# Side-chain replacements in a minibinder against a Bacillota ATPase

The target was an ATPase from Bacillota.

Target sequence: MQEEITGKIPRLIDEVEKVIFGKRESIRLTIAALLAGGHVLFEDVPGVGKTMMIKTLAKAISGTFSRVQFTPDLLPSDITGVTIFNSQTNQFEFRKGPIFTTILLADEINRTTPRSQAALLEAMSERAVTIDNHTHLLSSHFFVLATQNPIEFEGTYPLPEAQLDRFLFRLSIGYPSFDDELNLMLKPQQEEVEINQVITSEEVEELKNIVAQVYVDKQVAKYGLELITASRNHPEIVLGISPRGSSAFIQGARAYALTQGRTYVTPEDLQNILPATFGHRLRLEGGYYDEQRLNSVMEQLIEEVPVPIRQVRR

Starting binder sequence: PFDVPDAVAEWRREYPDATKAEVWMIQKAGSEVLFSGETDEDVLERNFKRAMRRVREEIRRLRR

Predicted complex (target, then binder):
Amino acid sequence: MQEEITGKIPRLIDEVEKVIFGKRESIRLTIAALLAGGHVLFEDVPGVGKTMMIKTLAKAISGTFSRVQFTPDLLPSDITGVTIFNSQTNQFEFRKGPIFTTILLADEINRTTPRSQAALLEAMSERAVTIDNHTHLLSSHFFVLATQNPIEFEGTYPLPEAQLDRFLFRLSIGYPSFDDELNLMLKPQQEEVEINQVITSEEVEELKNIVAQVYVDKQVAKYGLELITASRNHPEIVLGISPRGSSAFIQGARAYALTQGRTYVTPEDLQNILPATFGHRLRLEGGYYDEQRLNSVMEQLIEEVPVPIRQVRR
Amino acid sequence: PFDVPDAVAEWRREYPDATKAEVWMIQKAGSEVLFSGETDEDVLERNFKRAMRRVREEIRRLRR
């Protein structure tokens, strides 16, 4: 029954929360992105545990985990793999790169050349790698969590907006709350945490199919489009949300609603995911990144667009 | 007719100091009934009234 399998989503969140305490909504959005078939961009400070979170998520969905540190010297073949001569078989063999995994952590993707960036981005779009006219499929649940160098852009290769548009959400884990960090300080040395498999690959596929069927009322869809249209008409926004971003917004909302135990989207689901969906897709007047200004603009969009009204009994 | 704006107005009459968070809670509770895909108006009305009673009690509890 669909209720039985959707009931595993809270258990999946609980499992990941074992290693990332007190960050349930960030975990929820990460899982929503996975179930929507999307990828995420993380904007975090060092040491907030994203590696452990992703490793835990990979195990919880019965998958594998790989990490790639992007550097200026990184070649596409370091990501995708290389054909080498095997002297024991006297044949050329393809040696799979780290991209052949369920969940990939791609650290500092803006520290490498556009050519190596393209290798990752193409694989994200195709869920496959083509080398020498041979196509090698990636995991059916291939999921990328990427980061960018947030401190300085000197010596980096910024991704154009069209490529950032390929990430469903821009998320952060952030520092622990004061109380959560205090509790961590009071605990004994880190205990080994047992991580359990929660769902199978087949169950992940079933959940993705359920996400695709989540109901969106016409008035809710119209509301989502009105938020998007407002982003295109806002005086402080130079580049608003694209049609690809429109599709991402609704698909993200479907997945988010399912993580909340609903098989339908509400206007409030759209409001809740708007910062994660819009944050990397908007370009503001003036050209420089300012997180506080960006958050203020996104709040204005929510305030300016009225939620839909439906009356019972006419 | 019964809807979320009426529920918000009713709350503000009882509590003129209603916060944005309280209004959002009422809106969310109503949306979860009204946009569910349910078409039976008797079911919608019953569920809407129940949701409003629950959210109003929750807000009152938080105000203490």

All structures and binding outcomes here are predictions, with no measurements behind them.

## Lys20Met and Glu45Ile

Lys20Met in the binder's second helix, together with Glu45Ile in its third, ranked far worse than the starting design. Lys20 had only grazed target Glu303, and Glu45 had just brushed target Val312 and Arg313. The mutant could not be placed reliably on the target. Such faint contacts did not explain so large a drop, and the starting design remained the parent, the basis for further replacements.

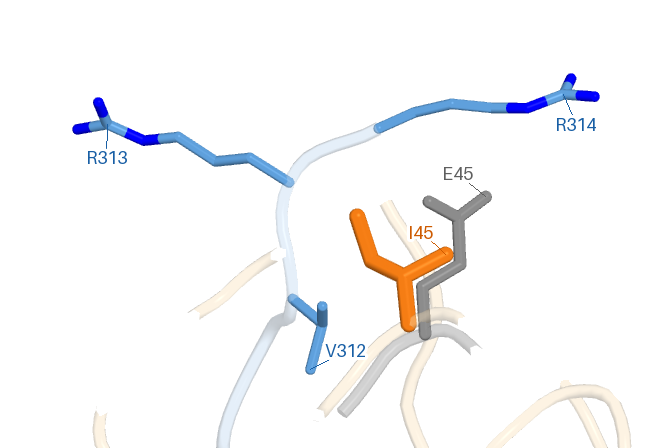
Glu45Ile, with the old side chain in gray, the new one in orange, and target Val312, Arg313 and Arg314 in blue. Throughout, dashed lines are the polar contacts of just the one model drawn; the text goes by what most predictions agree on, which may be fewer bonds.

## Glu32Arg

Glu32Arg, in helix 2, was predicted to bind more weakly than the parent. The glutamate had rested against target Arg262 in a salt bridge and made a backbone hydrogen bond to target Tyr264. With arginine, the binding arrangement became uncertain, plausibly because an attractive charge pair had turned repulsive.

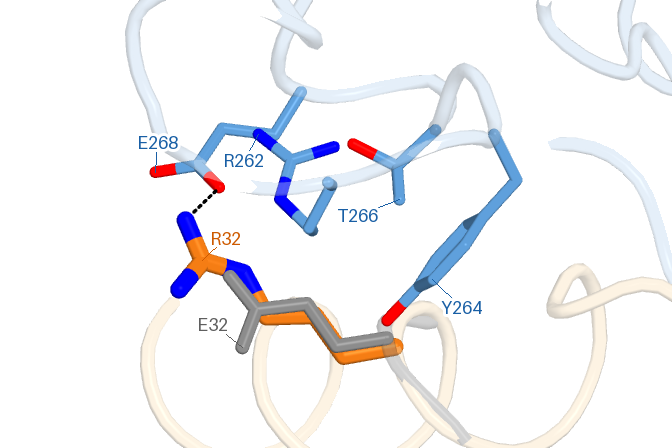
Glu32Arg with target Arg262, Tyr264, Thr266 and Glu268.

## Glu32Phe

Glu32Phe also gave a poorer predicted binder. The phenylalanine lay against target Arg262 and Thr266, and the backbone hydrogen bond to Tyr264 survived, but a neutral ring cannot form a salt bridge. In this parent, the added packing apparently did not repay the loss of the charge pair.

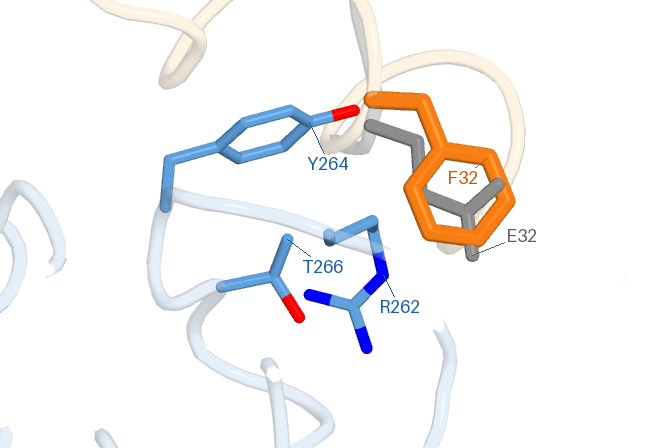
Glu32Phe with target Arg262, Tyr264 and Thr266.

## Trp24Arg and Ser36Asn

Combining Trp24Arg in helix 2 with Ser36Asn in the following loop left the ranking about the same, and neither was kept. Trp24 had leaned on target Glu268 and hydrogen-bonded to Gln271, whereas arginine found no lasting partner. Asn36 touched target Tyr264, as serine had. Either the tryptophan mattered little in this parent or the asparagine offset its loss.

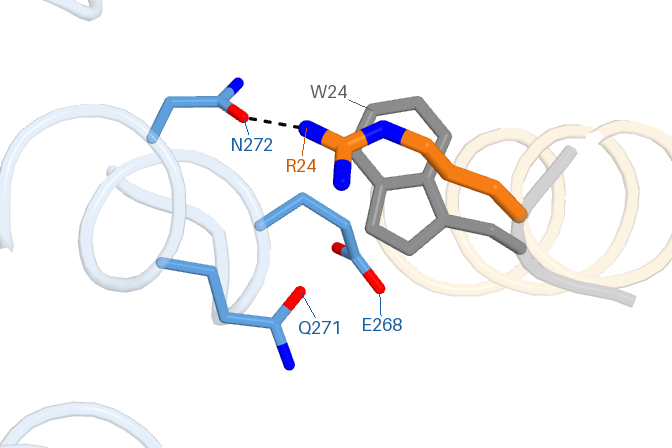
Trp24Arg with target Glu268, Gln271 and Asn272.

## Asp3Ser and Gln27Tyr

Asp3Ser in the N-terminal loop and Gln27Tyr in helix 2 were together predicted to stabilize the complex, and this mutant became the parent. Binder position 3 met target Gln311 with either side chain. Gln27 had scarcely reached target Glu268 and Val307, but tyrosine settled against Pro267 and Val307 and hydrogen-bonded to the backbone of Pro308. A ring tipped with a hydroxyl suits a nonpolar patch edged by exposed backbone, although its effect was not separated from the serine's.

Other contacts shifted too. Binder Trp24 reached target Val307, Lys28 formed a salt bridge with target Glu268, and Phe35 added target Gln219. Binder Ser31 let go of target Thr266 and Glu268, and Glu32 lost its salt bridge to target Arg262.

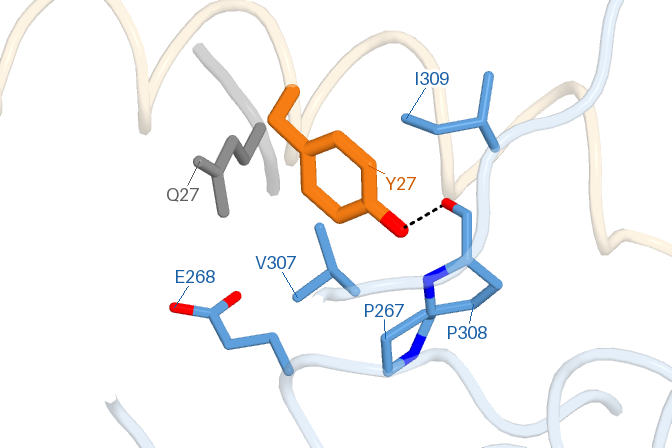
Gln27Tyr with target Pro267, Glu268, Val307, Pro308 and Ile309.

## Asp42Glu

Asp42Glu, in helix 3, made no appreciable difference to predicted binding, so aspartate stayed. It had formed a salt bridge with target Arg313, while the glutamate, one methylene longer, held no persistent contact. That particular bridge therefore seemed to contribute little, as is common when water competes for the charges.

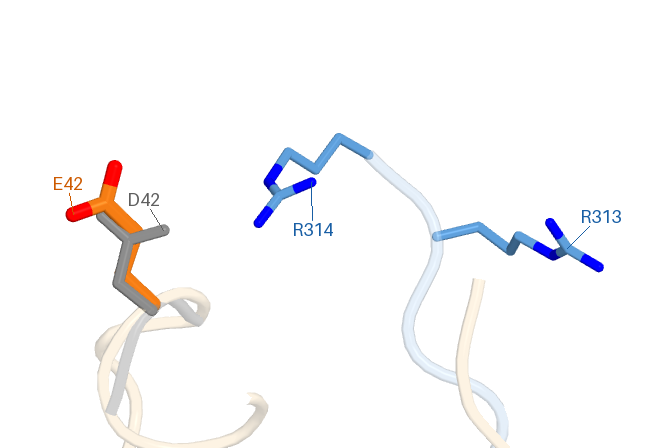
Asp42Glu with target Arg313 and Arg314.

## Glu32Arg alongside Ser3 and Tyr27

Made in the parent carrying Ser3 and Tyr27, Glu32Arg ranked better and was carried forward. By now Glu32 offered only its backbone hydrogen bond to target Tyr264. Arginine preserved that bond and added a salt bridge to target Glu268, despite lying near the positive charge of target Arg262.

The same replacement had ranked worse in the starting design. A likely explanation is that it had then destroyed a salt bridge, whereas here that bridge was already gone. A rejected replacement can deserve another look once its surroundings change.

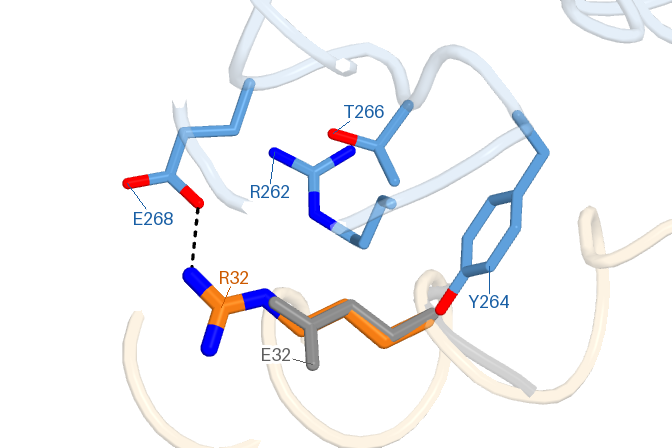
Glu32Arg among target Arg262, Tyr264, Thr266 and Glu268.

## Ser36Tyr

The loop replacement Ser36Tyr was expected to make a much weaker binder. The small serine had sat against target Tyr264, and with tyrosine no dependable bound arrangement emerged. The loop may have lacked room for an aromatic ring, which would fit the earlier tolerance of the smaller asparagine in a double mutant.

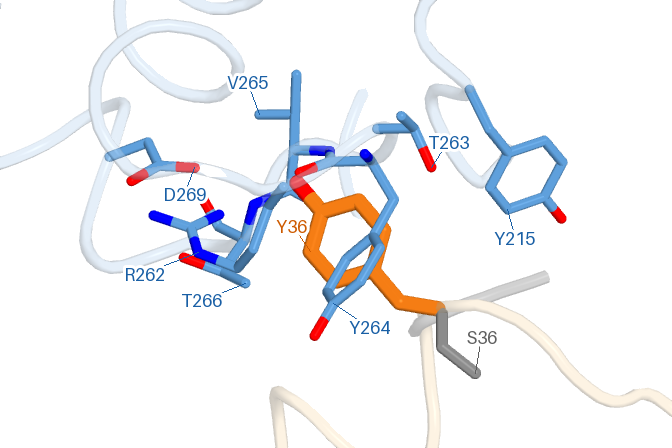
Ser36Tyr, overlaid on the parent's pose, with target residues including Tyr215, Arg262, Tyr264 and Thr266.

## Leu44Ile

With Leu44Ile in helix 3, the binder was predicted to bind more tightly, and it became the new parent. Leucine had only skimmed target Arg310 and Val312, whereas isoleucine packed against Val312. Elsewhere, binder Arg32 came to rest on target Tyr264, Leu34 met target Val312, and Glu41 hydrogen-bonded to the backbone of target Arg314.

Leucine and isoleucine are isomers, so the gain probably came from shape. Branching closer to the backbone may have presented a better-matched surface to the valine.

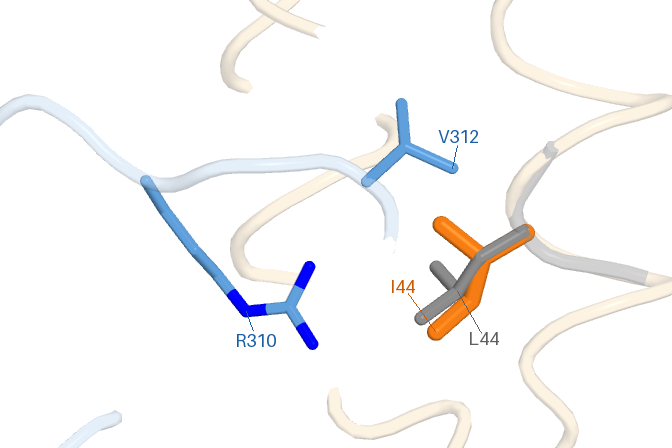
Leu44Ile with target Arg310 and Val312.

## Lys28Ile and Phe35Gln

Two replacements in helix 2, Lys28Ile and Phe35Gln, were predicted to destabilize the complex severely. Lys28 had lain against target Glu268, and Phe35 had nestled among target Asp217, Gln219, Val220, Pro267, Pro308 and Arg310. The mutant's position on the target was left in doubt. A flexible, polar glutamine seemed a poor substitute for so well surrounded a ring, though losing the lysine could also have contributed.

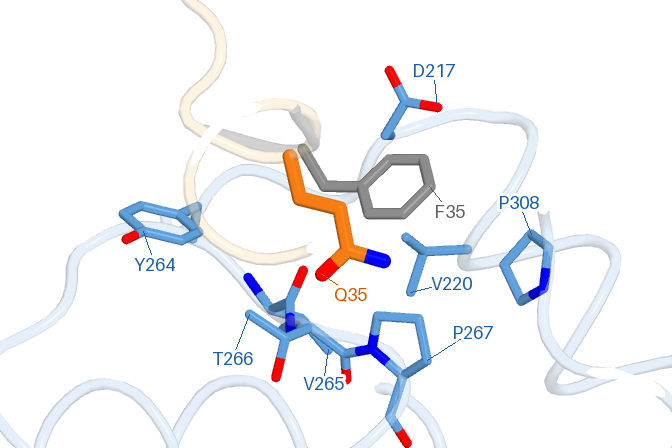
Phe35Gln, overlaid on the parent's pose, with target residues including Asp217, Val220, Pro267 and Pro308.

## Tyr27Leu and Asp42Leu

The mutant carrying Tyr27Leu and Asp42Leu ranked far below the parent, and its docking was unreliable. Leucine side chains could supply neither Tyr27's hydrogen bond to target Pro308 nor Asp42's salt bridge to target Arg313. Since Asp42Glu had shed that bridge without evident cost, suspicion fell mainly on the loss of tyrosine, but the pair could not establish this.

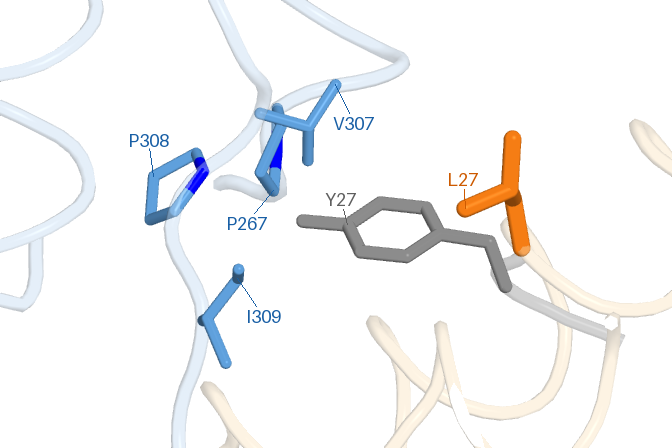
Tyr27Leu with target Pro267, Val307, Pro308 and Ile309.

## Tyr27Ile

Tyr27Ile alone produced a far poorer predicted binder, with no well-defined placement on the target. Hydrophobic character was evidently not enough at this position. The shorter, branched side chain probably could not cover target Pro267 and Val307 as the ring had, and it had no hydroxyl for the Pro308 backbone. Which loss mattered more remained open.

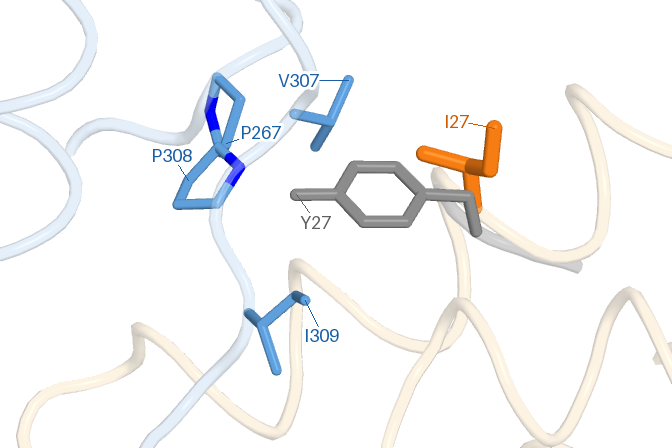
Tyr27Ile with target Pro267, Val307, Pro308 and Ile309.

## Phe35Met

Phe35Met was predicted to bind far more weakly. The phenylalanine had occupied a site lined partly by target Val220, Pro267 and Pro308, and no convincing complex emerged without it. Methionine is often a mild substitute, being nonpolar and fairly large, but it is flexible and lacks a flat face. This site appeared to depend on the ring's shape and rigidity.

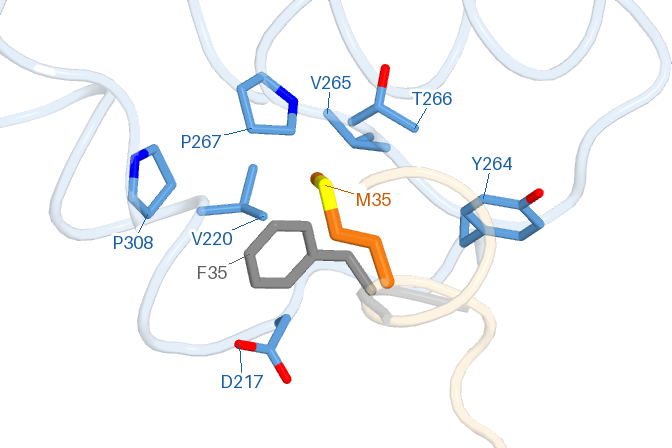
Phe35Met, superimposed on the parent's pose, with target residues including Val220, Tyr264, Pro267 and Pro308.

## Trp24Arg

On its own, Trp24Arg ranked far worse than the parent. Tryptophan had spanned target Glu268, Gln271 and Val307, and arginine again made no stable contact. Binder Arg32 lost its salt bridge to target Glu268 and leaned on Arg262, Leu34 left target Val312, and Glu41 switched its salt bridge from target Arg313 to Arg310.

The contrast with the earlier, neutral double mutant suggested that Trp24 had grown more important as the interface changed, although compensation by Asn36 in that mutant could not be excluded.

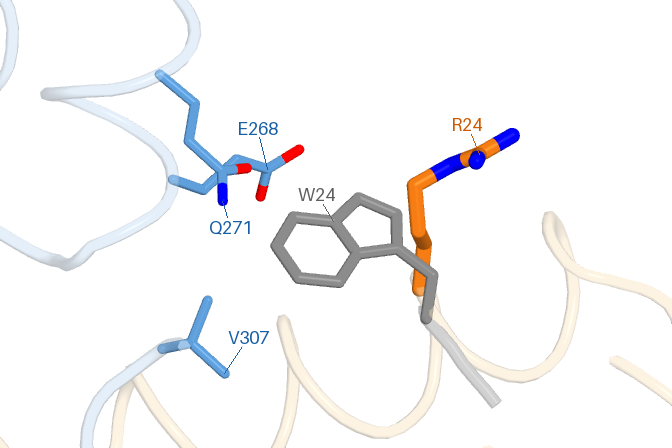
Trp24Arg with target Glu268, Gln271 and Val307.

## Ser3Glu and Gly37Phe

A much weaker binder was expected from the two loop replacements Ser3Glu and Gly37Phe. Glu3 gave up serine's contact with target Gln311. Phe37 lay against target Tyr215 and Tyr264, where glycine had hardly touched Tyr215. Meanwhile, binder Phe2 lost its backbone-to-backbone hydrogen bond with target Val312, Trp24 parted from target Glu268, and Arg32 stopped packing against target Tyr264. Either replacement might have nudged the binder out of position, at a cost the new aromatic contacts did not cover.

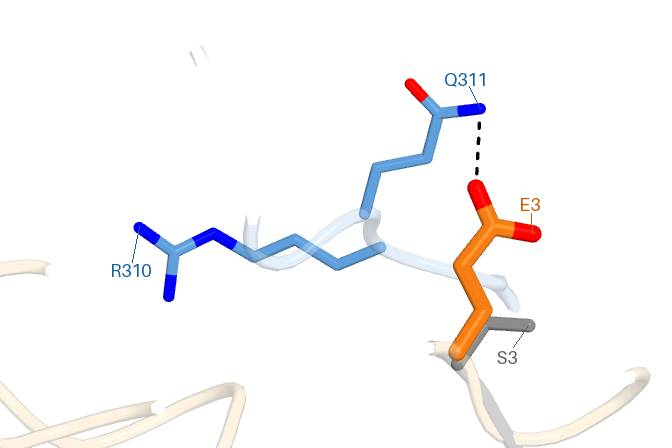
Ser3Glu with target Arg310 and Gln311.

## Phe35Met and Ile44Thr

Pairing Phe35Met with Ile44Thr was predicted to destabilize the complex greatly, and no trustworthy binding mode was found. Threonine kept isoleucine's branching but brought a hydroxyl to the position facing the target's nonpolar Val312. Because Phe35Met alone had already caused a large drop, this mutant revealed little about threonine itself.

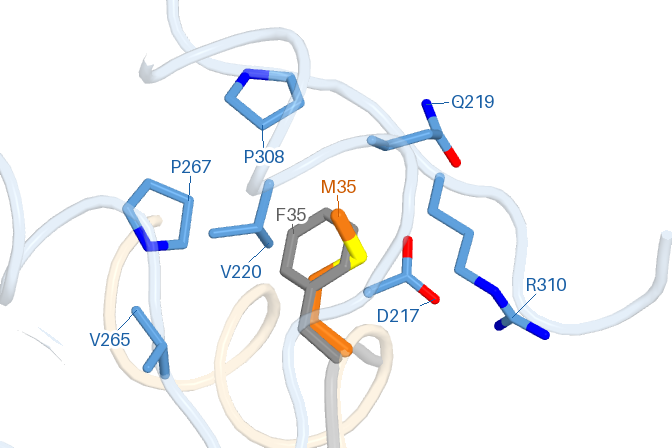
Phe35Met, overlaid on the parent's pose, with target residues including Asp217, Gln219, Val220, Pro267, Pro308 and Arg310.

## Arg32Tyr

Arg32Tyr ranked about level with the parent, and arginine was retained. Tyrosine kept the backbone hydrogen bond to target Tyr264 and lay across Arg262, Tyr264 and Thr266. It gave up the salt bridge to target Glu268 but also removed the like charge beside Arg262. Binder Trp24 gained a hydrogen bond to target Glu268, while Phe35 lost touch with target Gln219. These gains and losses seemed roughly to cancel.

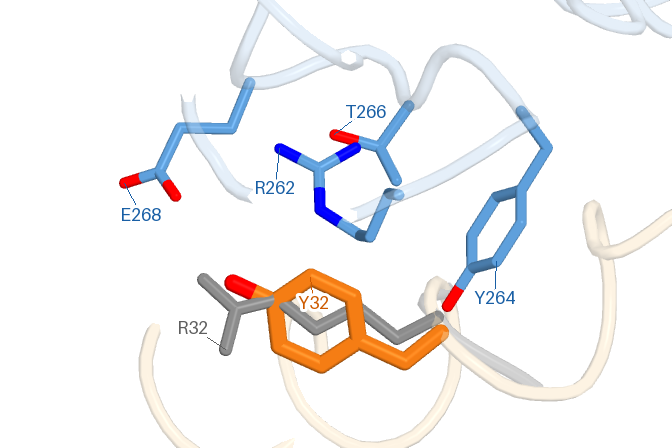
Arg32Tyr with target Arg262, Tyr264, Thr266 and Glu268.

## Asp3Ser, Gln27Tyr, Glu32Arg and Leu44Ile together

The best design carried these four replacements. It ranked far better than the starting design, and its interface was predicted with confidence.

Final binder sequence: PFSVPDAVAEWRREYPDATKAEVWMIYKAGSRVLFSGETDEDVIERNFKRAMRRVREEIRRLRR

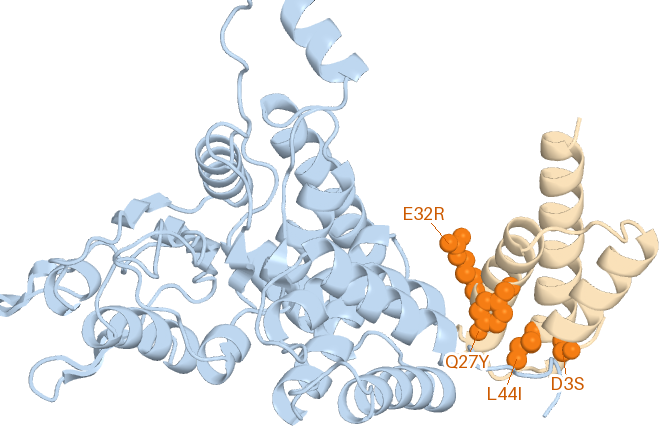
The whole final complex, with the target in pale blue, the binder in pale orange, and side chains that differ from the start as orange spheres.

## What this target wants from a binder

The predictions favored an aromatic face on binder helix 2. Phe35 sat among target Val220, Pro267 and Pro308; Tyr27 covered target Pro267 and Val307 while bonding to the Pro308 backbone; and Trp24 lay over target Glu268, Gln271 and Val307. Binder position 32 depended on context. Glutamate was preferred while it paired with target Arg262, but once that pair was gone, arginine ranked better and tyrosine did about as well as arginine.

Along the target's C-terminal loop, the predictions favored isoleucine over leucine at binder position 44, against Val312. Binder Phe2 hydrogen-bonded to that valine's backbone, and Leu34 and Phe48 packed around it. Binder Glu41, Asp42 and Glu45 offered negative charge to target Arg313, though the Asp42 bridge appeared dispensable.

In the developed interface, the predictions argued against trading the helix 2 rings for nonaromatic side chains, even hydrophobic ones at positions 27 and 35, and against a bulky ring at position 36. They also disfavored Lys20Met with Glu45Ile and Ser3Glu with Gly37Phe, without showing which member of each pair was responsible.